# Nanobody variants against a Trm112p-like protein

The target was a Trm112p-like protein from Thermoproteota.

Target sequence: MYMTLDVLACPYCKDEGFPLKLYVIEKKKVKRKRPPKEKPYCELYCGYLGKYLKDVRDPPCEQCLDEEVVTGVLVCPKCGRWFPIIDGIPHMLPDELRNKEEDLKFLRKYKDLLPEEVLSGKPWGIK

Starting nanobody, numbered sequentially along the chain: DVQLQASGGGSVQAGGSLRLSCVASQNTSFYSLTGWYRQVPGSQRERVALISNGNIDYAGSVEGRFTISRDNAKNSIYLQMNNLKPEDSAVYYCRAVSSGDYWGQGTQVTVSS

All structures and binding effects described here were predicted by computation, and none was measured in the laboratory.

## 1. L33A/N53A

L33A/N53A was predicted to weaken binding sharply relative to the starting design, the first reference. In CDR1, L33 had rested against target L113. In CDR2, N53 had touched target L22 and hydrogen-bonded to the backbone of target G47 and Y48. Alanine offers little reach and no side-chain hydrogen bonds, but the variant could not be placed reliably, and either edit may have been responsible.

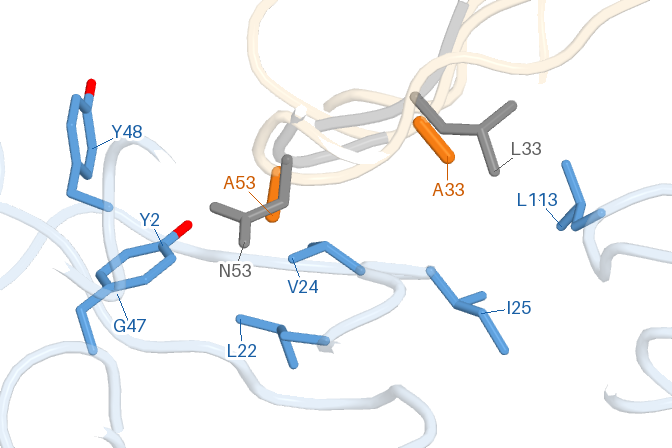
L33A/N53A near target L22, G47, Y48 and L113, with old side chains in gray, new ones in orange and target residues in blue. Only one of the repeated predictions is pictured each time, with dashes for its possible hydrogen bonds; a bond that most other predictions lack is treated as absent in the text.

## 2. S32Y

The S32Y variant ranked far worse than the reference. This CDR1 serine had sat against target V24 and K27, on a strand. With tyrosine, no dependable binding arrangement emerged, possibly because the ring was too bulky for such a close approach.

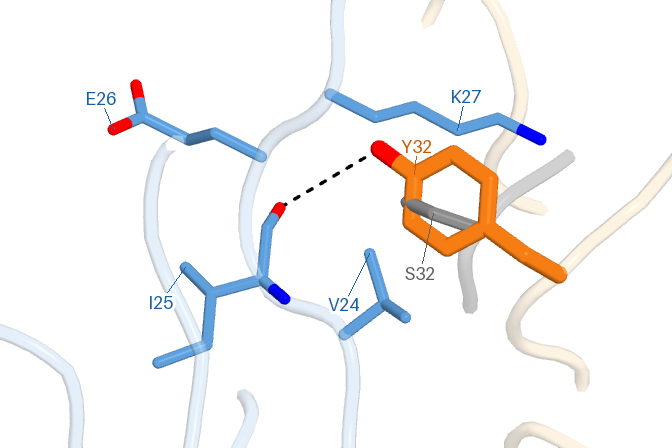
S32Y beside target V24, I25, E26 and K27.

## 3. S52Y

With S52Y, predicted binding was greatly reduced. S52, in CDR2, had contacted target Y23 and hydrogen-bonded to the backbone of target V24. Tyrosine carries its hydroxyl much farther out and may have given up that bond in this setting, though the complex was too uncertain to tell.

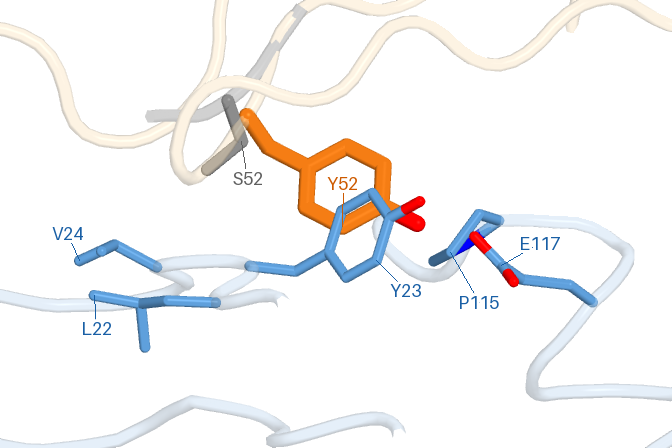
S52Y laid onto the earlier design's pose, near target Y23, V24 and P115.

## 4. D57M/V97P

The modelled interaction became much weaker with D57M/V97P. D57, in CDR2, had lain against target P115 and E116 and hydrogen-bonded to the latter's backbone, while V97 in CDR3 had only grazed target I25 and L113. Methionine removed a polar group and proline may have distorted CDR3, but without a credible complex the two effects could not be separated.

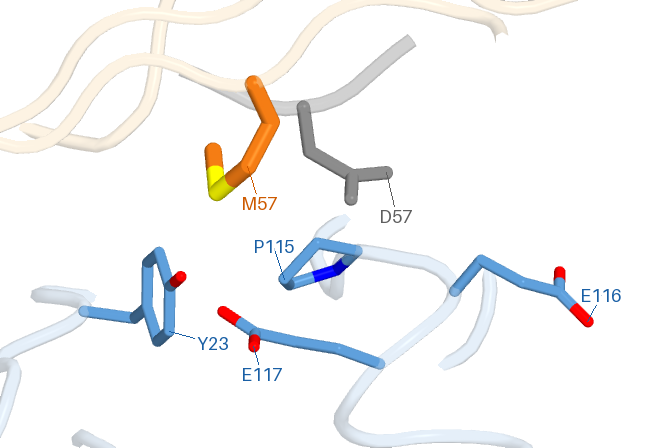
D57M near target Y23, P115, E116 and E117.

## 5. N53F

N53F ranked far below the reference. Phenylalanine could not reproduce the asparagine's hydrogen bonds to the backbone of target G47 and Y48, and the nanobody's placement became uncertain. Together with variant 1, this suggested that position 53 needed a polar side chain.

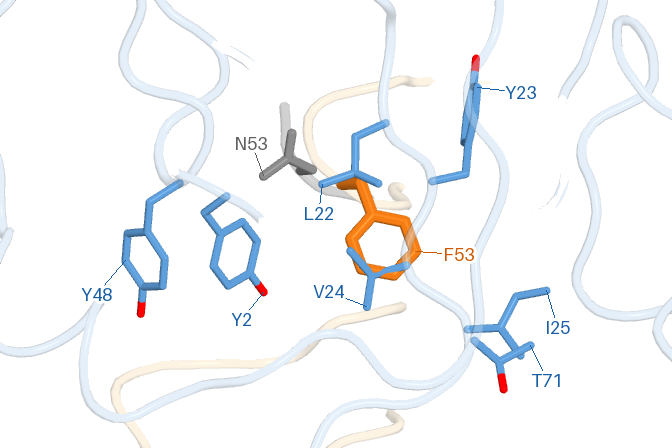
N53F laid onto the earlier design's pose, near target Y2, L22, V24 and Y48.

## 6. S32V

S32V was predicted to weaken binding severely, leaving no trustworthy model of the complex. Valine is far smaller than tyrosine, but it branches close to the backbone. Even that much bulk may have crowded the spot that serine occupied against target V24 and K27.

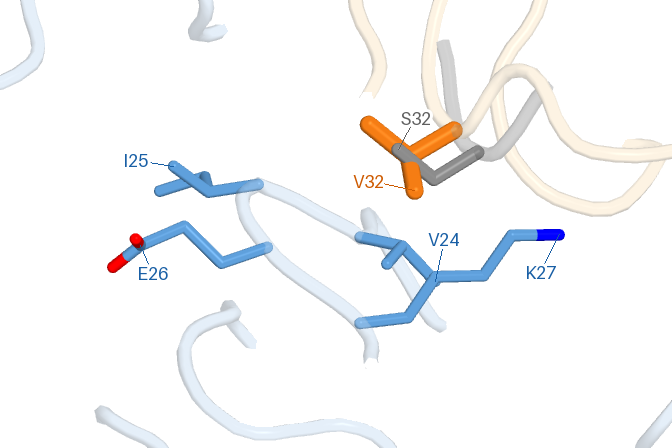
S32V beside target V24, I25, E26 and K27.

## 7. S52M/S98W

Predicted binding fell steeply with S52M/S98W. Methionine lacked the hydroxyl that S52 could offer the backbone of target V24, and tryptophan put a large ring where S98, in CDR3, had just brushed target E26 and K27. The variant's position on the target was unresolved, so neither edit could be singled out.

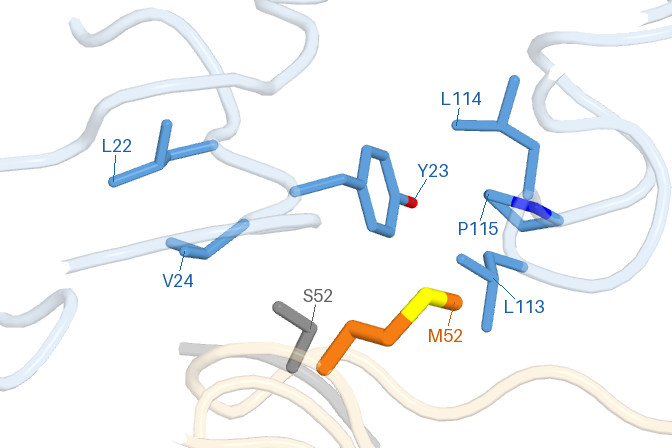
S52M near target Y23, V24, L113 and P115.

## 8. D57M

D57M on its own ranked much worse and yielded no reliable complex, so it was enough to account for variant 4. Removing the charge should have eased any repulsion from nearby target E117. The aspartate's hydrogen bond to the backbone of target E116 probably mattered more.

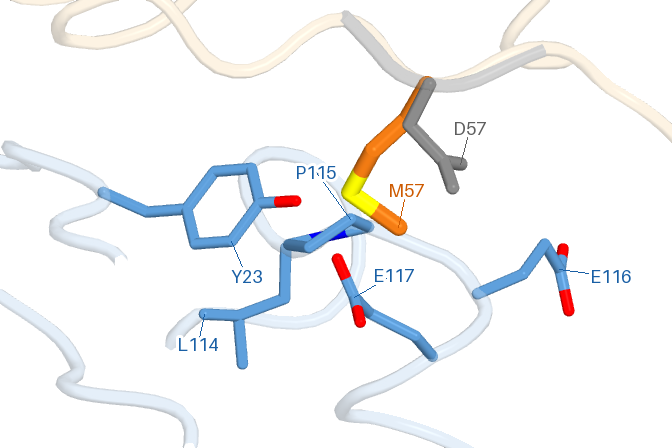
D57M laid onto the earlier design's pose, near target P115, E116 and E117.

## 9. S52H/D57T

S52H/D57T made the modelled interaction far weaker. Both replacements were polar, but their different shapes may not have preserved the bonds from S52 and D57 to the backbone of target V24 and E116. The structure was too doubtful to check this, and the starting design remained the reference.

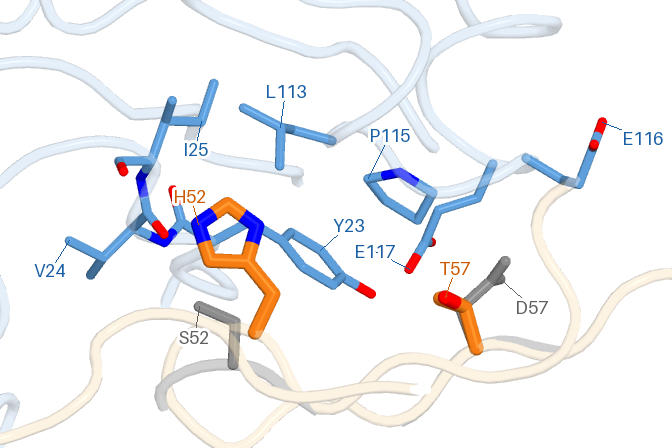
S52H/D57T laid onto the earlier design's pose, near target Y23, V24, P115 and E116.

## 10. F30E

F30E was predicted to strengthen binding and became the reference. This CDR1 position kept its backbone hydrogen bond to target K27 but lost the ring's packing against target K29. Elsewhere, binder L50 gained contact with target P115, and binder D57 bonded to the backbone of target E117. Glutamate plausibly suited the neighboring lysines, although no salt bridge appeared in this model.

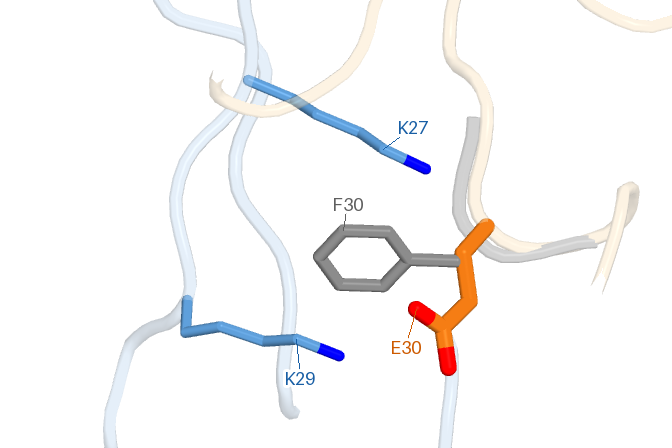
F30E beside target K27 and K29.

## 11. S32A/S98N

With S32A/S98N, predicted binding was essentially unchanged, and the edits were not kept. A32 lay along target V24 through K27, adding I25 and E26 to the serine's contacts. N98 packed against target K27 and bonded to its backbone, where S98 had made no steady contact.

The backbone hydrogen bond to target K27 shifted from binder E30 to S29, and binder V97 settled against target L113. However, binder R47 and L50 both lost their packing on target P115, so gains and losses may have cancelled.

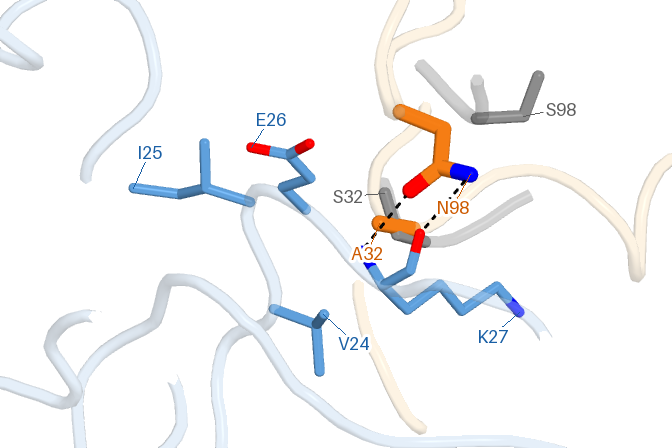
S32A/S98N along target V24, I25, E26 and K27.

## 12. Y31F/S32A/S52Y

Y31F/S32A/S52Y ranked far worse, with no convincing placement on the target. Y31, in CDR1, had only skimmed target K27, and S32A had been tolerated in variant 11. Suspicion therefore fell on S52Y, which again replaced the serine bonded to target V24, though the edits were not separated here.

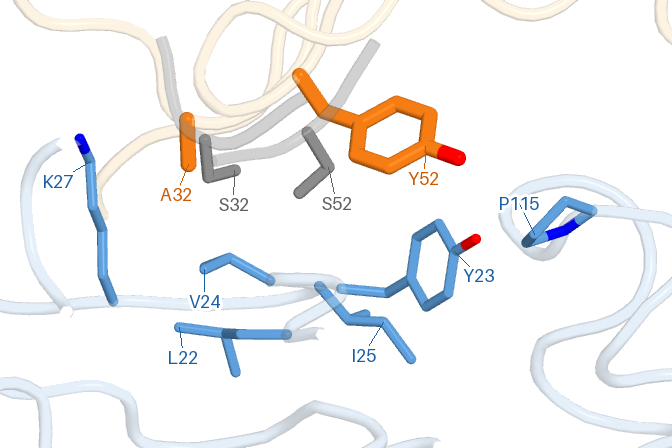
S32A/S52Y near target Y23, V24, K27 and P115.

## 13. S52Y/V97Y/S98N

Predicted binding was improved by S52Y/V97Y/S98N, and all three edits entered the reference. Y52 kept the contact with target Y23, reached target I25 and P115, and bonded to the backbone of target L113 instead of V24. Y97 turned valine's glancing contacts into packing on target I25, E26 and L113, with a hydrogen bond to E26. N98 engaged target K27 as in variant 11, and binder S99 gained a bond to target E26. Once more, binder S29 took over E30's backbone bond, while binder R47 and L50 stopped packing on target P115.

The tyrosines appeared to cover a hydrophobic patch while still supplying polar bonds. Given variants 3 and 12, Y52 probably depended on the accompanying CDR3 edits, but no single edit could be credited.

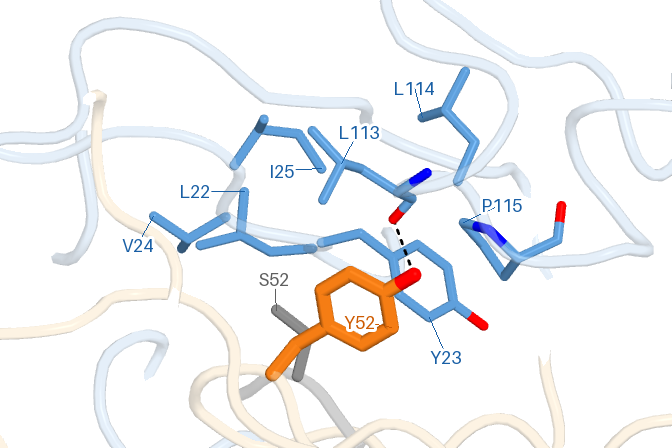
S52Y among target Y23, I25, L113 and P115.

## 14. S32A/I56P

S32A/I56P strengthened the modelled interaction, and this variant became the reference. A32 gave up the hydrogen bond that serine had by then formed with the backbone of target I25, but extended its packing to target E26. Position 56, in CDR2, made no steady contact before or after, so any effect of proline was presumably on loop shape.

Binder L33 gained contact with target I25, and binder N53 packed against and bonded to target K27. Binder R47 lost its salt bridge to target E116 but also moved clear of the like-charged target K127, and binder N55 lost its bond to target L22. How much each edit contributed was unclear.

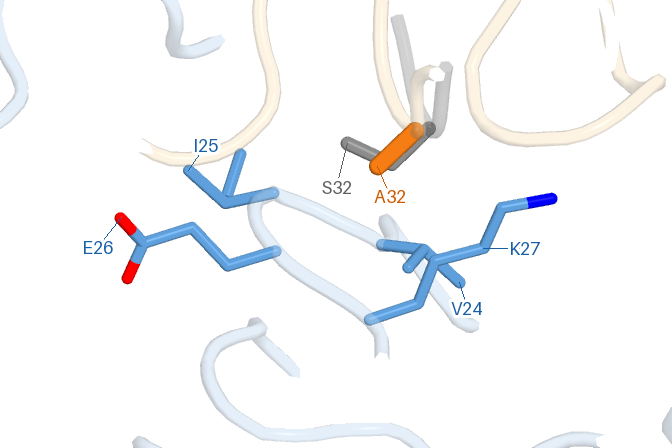
S32A against target V24, I25, E26 and K27.

## 15. A32D/Y52E

A32D/Y52E was predicted to weaken binding drastically, and no reliable complex formed in the models. Aspartate brought a charge to the close contact with target V24 through K27, a stretch that includes acidic E26. Glutamate replaced the ring that had covered target Y23, I25, L113 and P115. Burying either charge could have been costly.

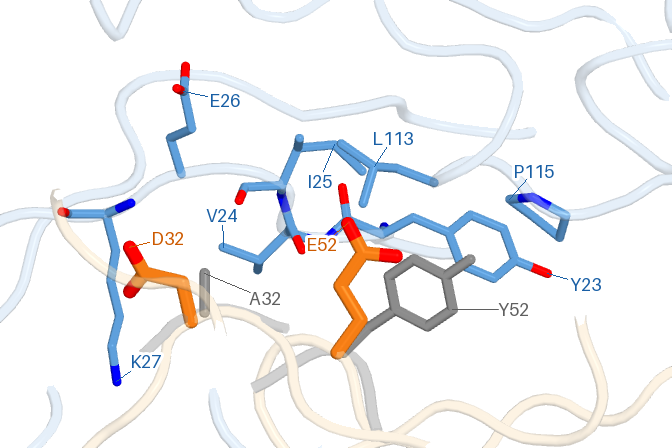
A32D/Y52E laid onto the earlier design's pose, near target Y23, I25, E26 and L113.

## 16. L33I

L33I ranked about level with the reference and was not adopted. Isoleucine touched target I25 and L113 just as leucine had, suggesting that either hydrophobic shape fitted. Binder S99 lost its backbone hydrogen bond to target E26 with little apparent cost.

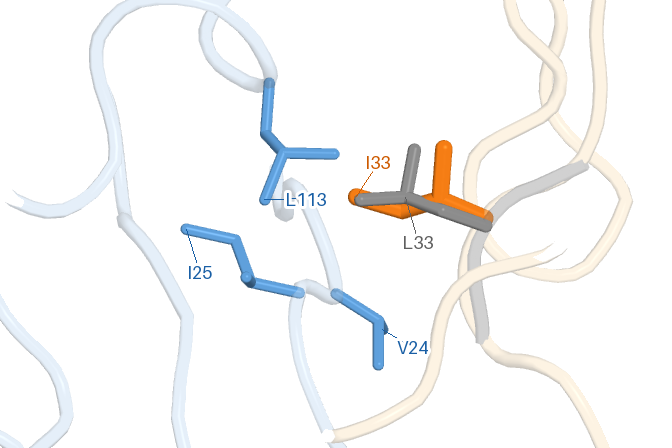
L33I near target V24, I25 and L113.

## 17. L50M/N98K

L50M/N98K greatly reduced predicted binding. M50, in CDR2, lost leucine's contact with target L113, and K98 kept neither the packing nor the backbone bond that asparagine had made with target K27. Binder Y97 and S99 also lost their hydrogen bonds to target E26, and binder A32 came off target I25. Repulsion between the two lysines may have loosened CDR3, though L50M could also have contributed.

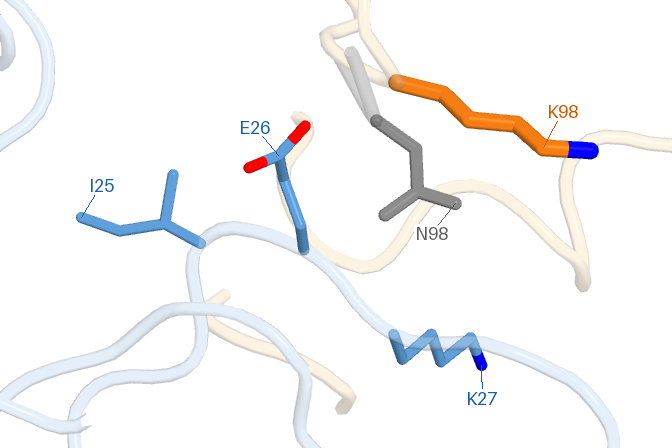
N98K near target I25, E26 and K27.

## The best design

Variant 14 was the best overall and ranked far better than the start. It carried F30E/S32A/S52Y/I56P/V97Y/S98N. In its confidently predicted final interface, binder E30 formed a salt bridge with target K29, and binder N53 hydrogen-bonded to target Y2, K27 and E67.

Final sequence: DVQLQASGGGSVQAGGSLRLSCVASQNTSEYALTGWYRQVPGSQRERVALIYNGNPDYAGSVEGRFTISRDNAKNSIYLQMNNLKPEDSAVYYCRAYNSGDYWGQGTQVTVSS

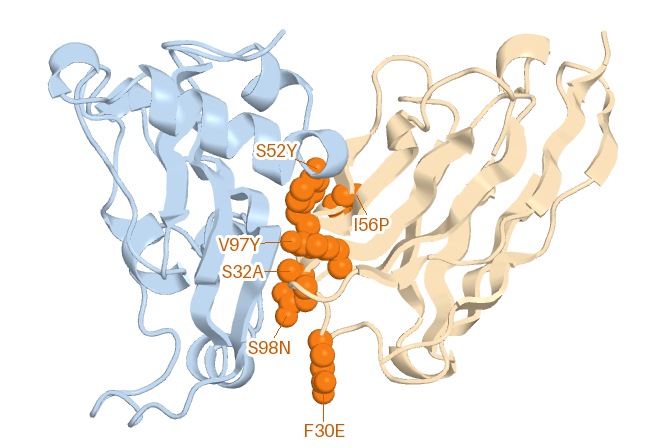
The whole final complex, with the target in pale blue, the binder in pale orange and side chains that differ from the start as orange spheres.

## What the predictions favored

The predictions favored a binder that followed the target strand from Y23 to K29 and covered the hydrophobic patch formed by target I25, L113 and P115. Leucine or isoleucine at binder position 33, leucine at 50 and tyrosines at 52 and 97 supplied that cover, with Y52 favored only alongside Y97 and N98. Binder position 32 suited a very small residue, alanine or serine.

Polar contacts surrounded this core. Binder E30 faced target K29, N53 and N98 engaged target K27, Y97 and S99 bonded to target E26, and Y37 and R95 held target D112.

The clearest things to avoid were bulk or branching at binder position 32 and hydrophobic replacements for N53 or D57. Acids at 32 and 52, and lysine at 98 with methionine at 50, were also disfavored, although these were tested only as pairs.